Reading the interface between a nanobody and the relaxase TraA

The target was the Ti-type conjugative transfer relaxase TraA from Sphingobium yanoikuyae, possibly just one domain of it: MKGGIHRISSDRFIADWQSSDSQRQALSRSGDHNASGKVREAMAGMAKGLERDPQLESLLRNRTQELGLSSQSGQSLSQDLQRHLGRSLGRGLGL

The starting binder was a nanobody of 122 residues: QVQLVESGGGSVQPGESLRLSCQASGRSIEDFAVAWYRQAPGKQRELVARIFIVGEILYGDSAWGRFTISRDNTRNTVYLQMTSLNVEDTAVYYCNGVGPPSGRGGGPEEYWGRGTQVTVSS

The site was mostly helical, running from target D11 to M46, with residues numbered sequentially along each chain. Binder E30 and D31 in CDR1 formed salt bridges with target R12. CDR2 residues F52, I53, V54, E56 and L58 covered a patch including target D16, V39, A42 and M46. Binder Y37 and R50 hydrogen-bonded to target Q23, while CDR3 rested against target A15, Q18 and S19. Every structure and outcome here was computed, and none was measured in a laboratory.

The first mutant, D31N, was predicted to bind worse than the start. The replacement kept the side chain's shape but removed the charge that had paired with target R12. The complex could no longer be placed with confidence, suggesting that the charge mattered in this background.

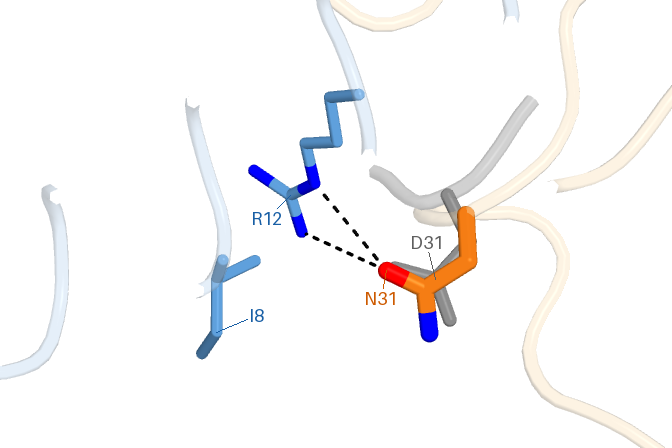
D31N near target I8 and R12, with the old side chain gray, the new one orange and target residues blue. These views use one predicted model apiece and draw its polar contacts as dashes; the text counts only contacts that most of the models share.

Combining E56F with L58F brought a predicted loss. Binder E56 had lain against target A42 and M46, and L58 against K38, V39 and A42. Aromatic rings can suit such a largely nonpolar surface, but no reliable pose emerged, and neither replacement could be blamed individually.

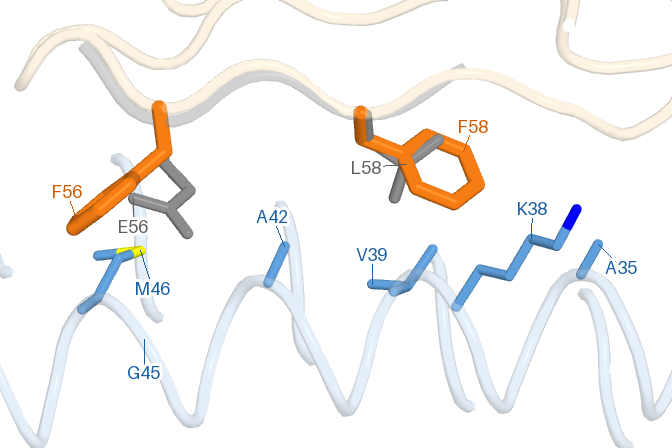
E56F and L58F beside target K38, V39, A42 and M46.

E30Q was predicted to be neutral and was not kept. The salt bridge to target R12 gave way to a glancing contact, while binder P100 picked up packing against R12. The charge at position 30 therefore looked dispensable, at least with D31 present.

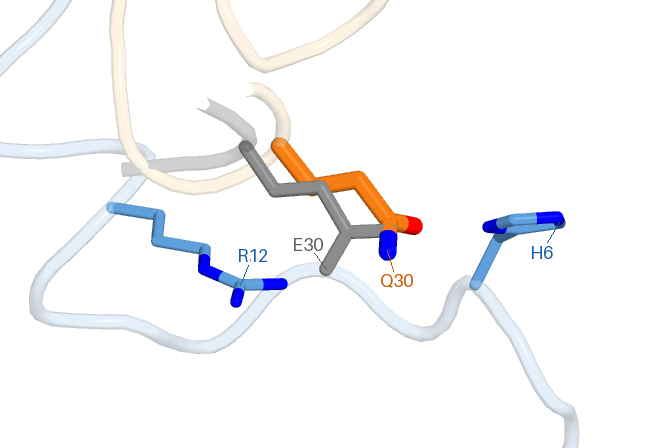
E30Q near target H6 and R12.

F52D was predicted to impair binding. The binder's phenylalanine had sat among target D16, S20, A42 and M46, bridging both helical stretches. Aspartate would remove that broad nonpolar contact and bring a negative charge near D16, a plausible reason why no dependable pose was found.

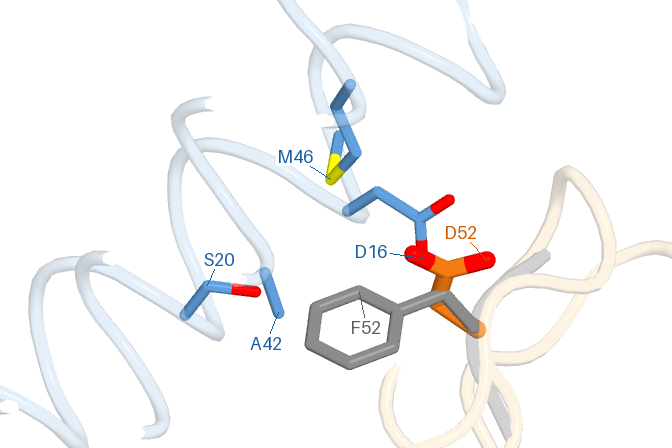
F52D laid onto the earlier design's pose, with target D16, S20, A42 and M46.

In CDR3, G99V was predicted to be deleterious. The glycine had only grazed target A15, and the valine mutant had no convincing placement. So faint an original contact did little to explain the loss.

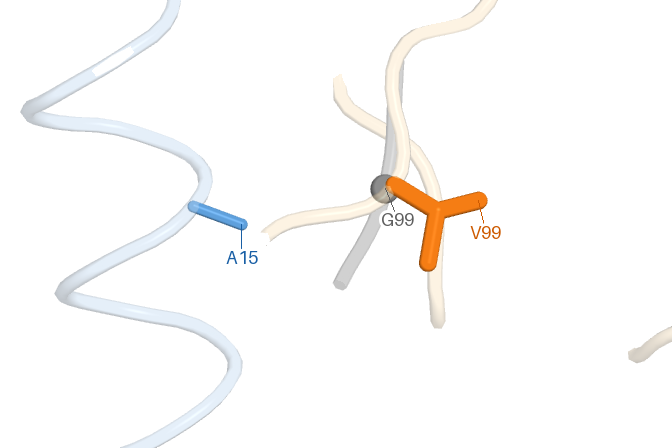
G99V laid onto the earlier design's pose, beside target A15.

E56Y gave a predicted gain and became the running best. Tyrosine retained the packing against target A42 and M46, extended it to G45, and hydrogen-bonded to the G45 backbone. Glycine leaves a helix's backbone exposed, so a flat ring tipped with a hydroxyl probably suited this spot. Nearby, binder Y59 gained a backbone hydrogen bond to target K38, while binder L58 lost its packing on that lysine.

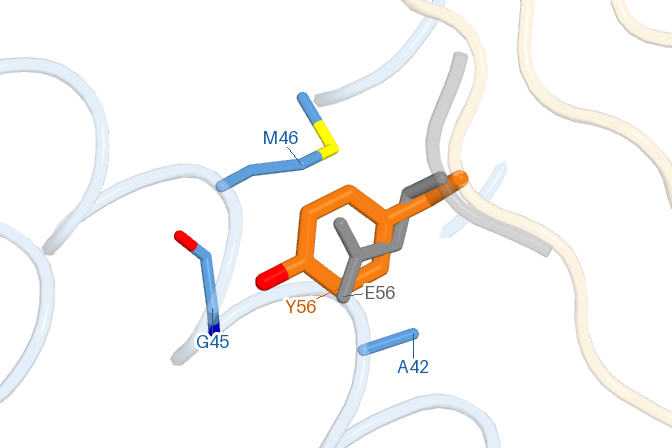
E56Y against target A42, G45 and M46.

On this new background, Y59D was predicted to bind far worse. Binder Y59 had bonded to target K38 through its backbone, which aspartate also has, yet the pose became uncertain. The tyrosine side chain may have supported the nanobody's own structure, though the contacts could not establish that.

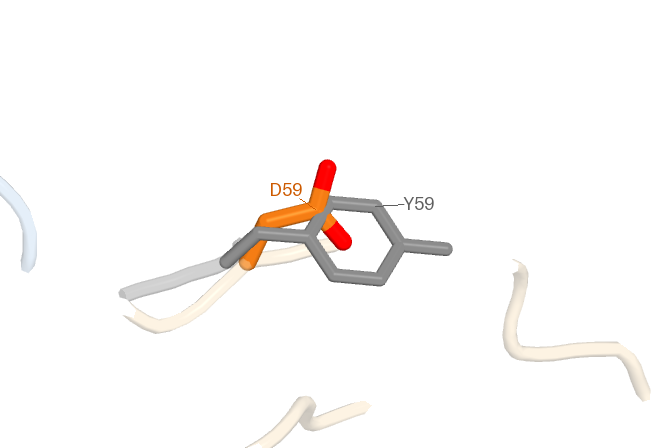
Y59D, with no target residue close enough to be drawn.

P100G left predicted binding about the same, and the proline stayed. Packing against target A15 dwindled to a light touch, and binder F52 lost contact with target S20. Neither the proline's rigidity nor its packing appeared essential.

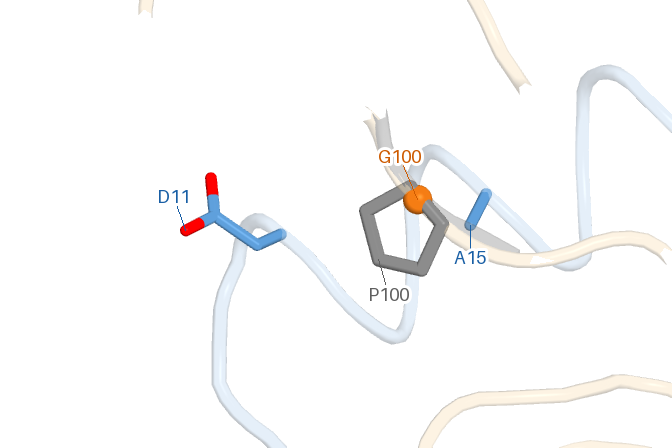
P100G near target D11 and A15.

Y56R produced a predicted loss. Arginine still reached target G45 but gave up the hydrogen bond to its backbone and the packing on A42 and M46. Binder Y59 also lost its bond to target K38. With both glutamate and arginine faring worse than tyrosine, this patch seemed to prefer the ring to a flexible, charged chain.

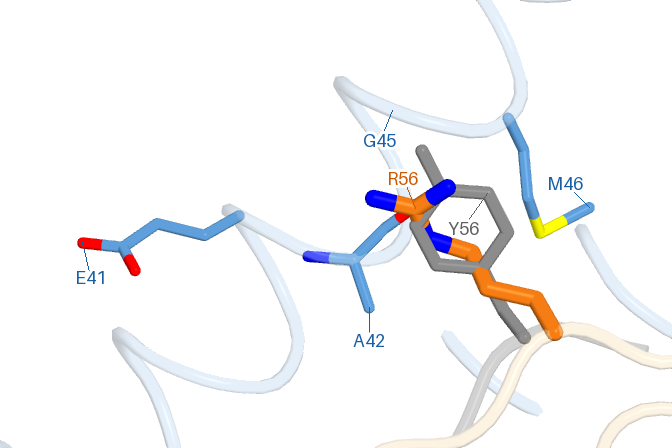
Y56R beside target E41, A42, G45 and M46.

Together, L58R and P100E were predicted to impair binding severely. Binder L58 had packed against target V39, and P100 against A15, so both replacements put charges at nonpolar contacts. Arginine might also have been repelled by target K38, and glutamate by D11. With no trustworthy pose and both changes made at once, the cause remained open.

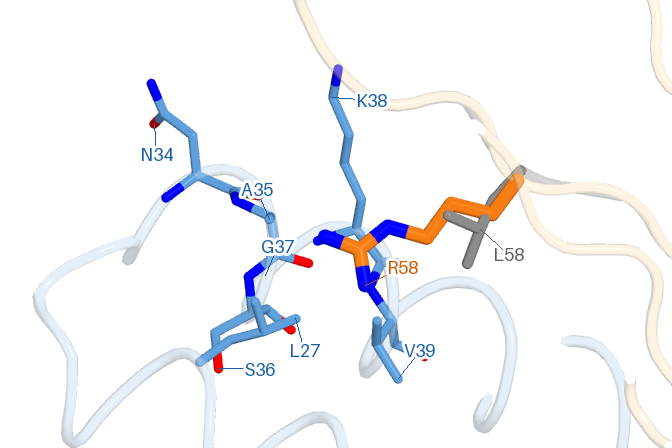
L58R laid onto the earlier design's pose, near target A35, K38 and V39.

The pairing of F52Y and I53Y led to a large predicted loss. Binder F52 had occupied the space between target D16 and M46, while I53 had packed on R12, A15 and D16 and bonded to D16 through its backbone. Enlarging both neighbors may have crowded this region, but the mutant lacked a reliable pose, and their effects could not be separated.

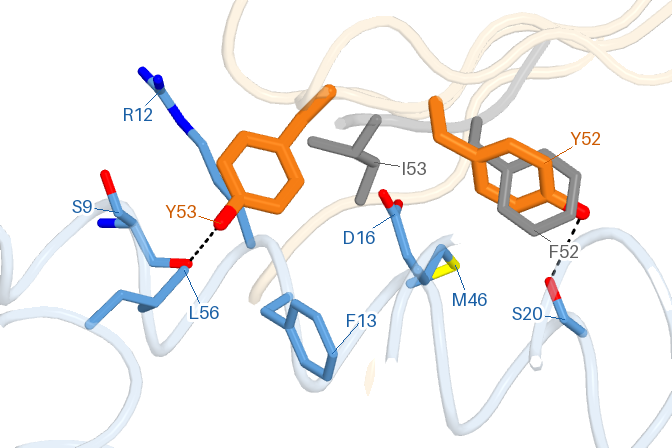
F52Y and I53Y among target R12, F13, D16, S20 and M46.

G99T was predicted to improve binding and joined Y56 in the running best. The threonine made no consistent contact with the target, but binder R50 gained a salt bridge to target D16, so the benefit was presumably indirect. Valine, of nearly the same size and shape, had been unfavorable in the starting design. The hydroxyl or the changed background might account for the difference, which the contacts did not resolve.

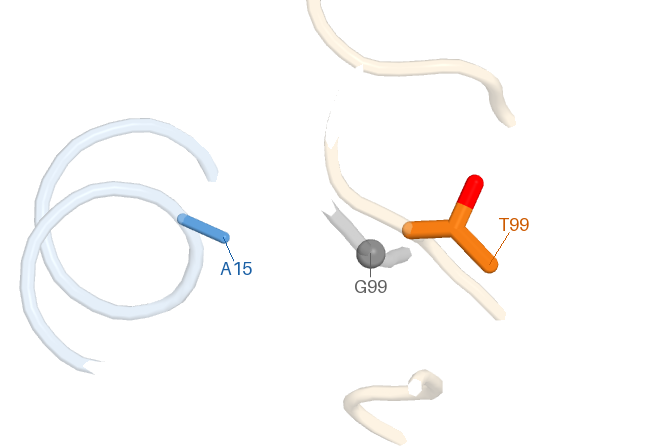
G99T near target A15.

R50K was predicted to be neutral, so arginine was retained. Binder R50 had paired with target D16, hydrogen-bonded to S19 and Q23, and packed on S20. Lysine instead hydrogen-bonded to S20 and Q23. Either long, basic donor apparently suited this polar patch, which also cautioned against crediting the previous gain to the D16 salt bridge alone.

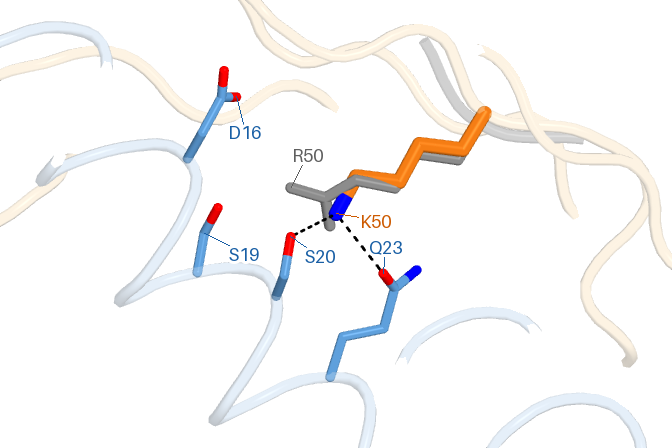
R50K among target D16, S19, S20 and Q23.

I53V was predicted to be strongly deleterious. Valine is just one carbon smaller than isoleucine, yet the complex no longer settled into a credible pose. The extra carbon may have completed the packing against target R12, A15 and D16, helping to hold the binder's backbone in place for its hydrogen bond to D16.

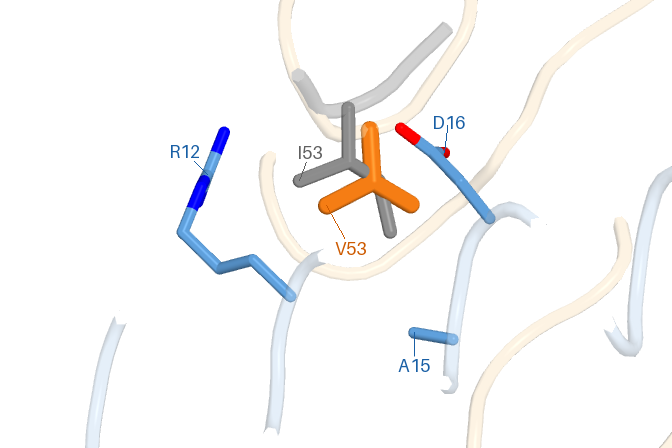
I53V beside target R12, A15 and D16.

F52Y on its own was predicted to bind much worse. Tyrosine kept its packing on target D16, S20 and M46 and added a hydrogen bond to S20, but it left A42 and the pose shifted. Binder E30 lost its salt bridge to target R12, and binder R50 lost its links to D16 and S19. Accommodating one hydroxyl seemingly cost more than its new bond returned. This replacement could have sufficed for the earlier double mutant's loss, leaving the effect of I53Y unknown.

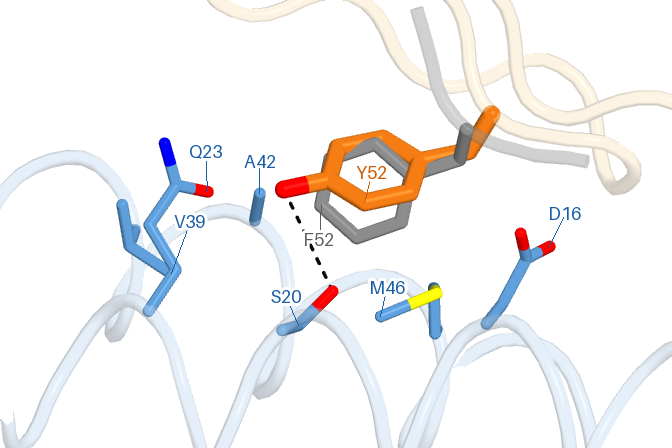
F52Y among target D16, S20, A42 and M46.

D31N combined with L58V yielded a predicted gain and became the running best. Binder N31 hydrogen-bonded to target R12 in place of the salt bridge, and E30 likewise traded its salt bridge for a backbone hydrogen bond. The smaller V58 packed against target K38 as well as V39, and binder L47 gained contact with target Q23. D31N alone had been unfavorable at the start, but Y56 and T99 were now present too, so the credit could not be assigned to either new replacement.

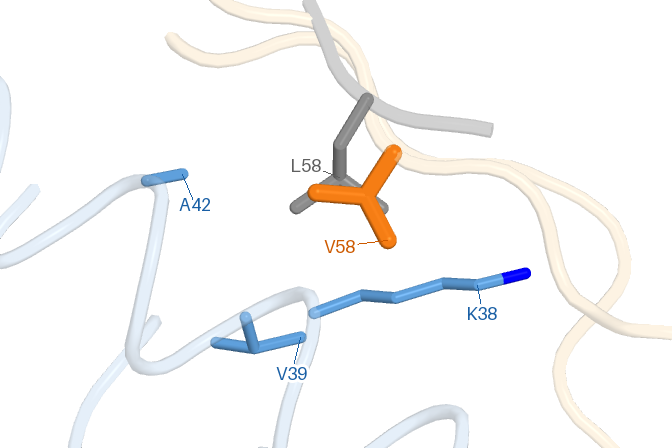
L58V beside target K38, V39 and A42.

That mutant was the overall best. It carried D31N, E56Y, L58V and G99T, had a confidently modelled interface, and was predicted to bind far better than the start: QVQLVESGGGSVQPGESLRLSCQASGRSIENFAVAWYRQAPGKQRELVARIFIVGYIVYGDSAWGRFTISRDNTRNTVYLQMTSLNVEDTAVYYCNGVTPPSGRGGGPEEYWGRGTQVTVSS

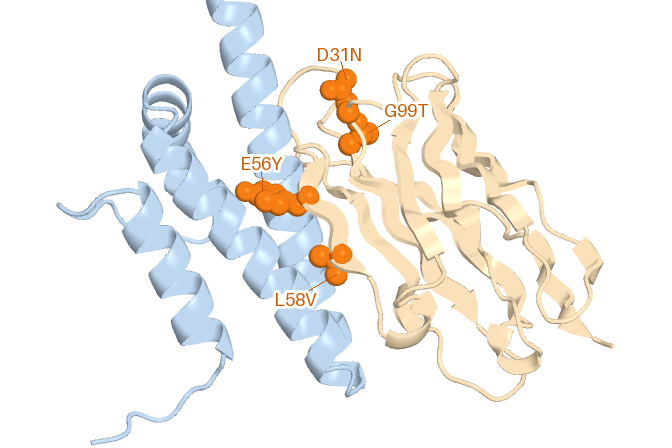
The whole final complex, with the target pale blue, the binder pale orange and side chains differing from the start as orange spheres.

For this target, the predictions favored a closely fitted, largely nonpolar CDR2. That meant phenylalanine at binder position 52 between target D16 and M46, isoleucine at 53 against R12 and D16, and backbone hydrogen bonds from 53 and 54 to D16. Position 56 did best with tyrosine, covering target A42 and M46 and bonding to the G45 backbone. At 58, leucine and valine both fitted against target V39, whereas phenylalanine and arginine appeared only in unfavorable pairs.

Around that core, the predictions favored arginine or lysine at binder position 50, facing target S20 and Q23, along with tyrosine at 59 and threonine at 99. Target R12 could be met by hydrogen bonds from positions 30 and 31, although removing the charge at 31 was unfavorable in the starting design. Position 100 tolerated glycine. The replacements to avoid were aspartate or tyrosine at 52, valine at 53, arginine at 56, aspartate at 59 and, at least in the starting background, valine at 99. At positions 52 and 53, even a single added hydroxyl or missing carbon carried a large predicted cost.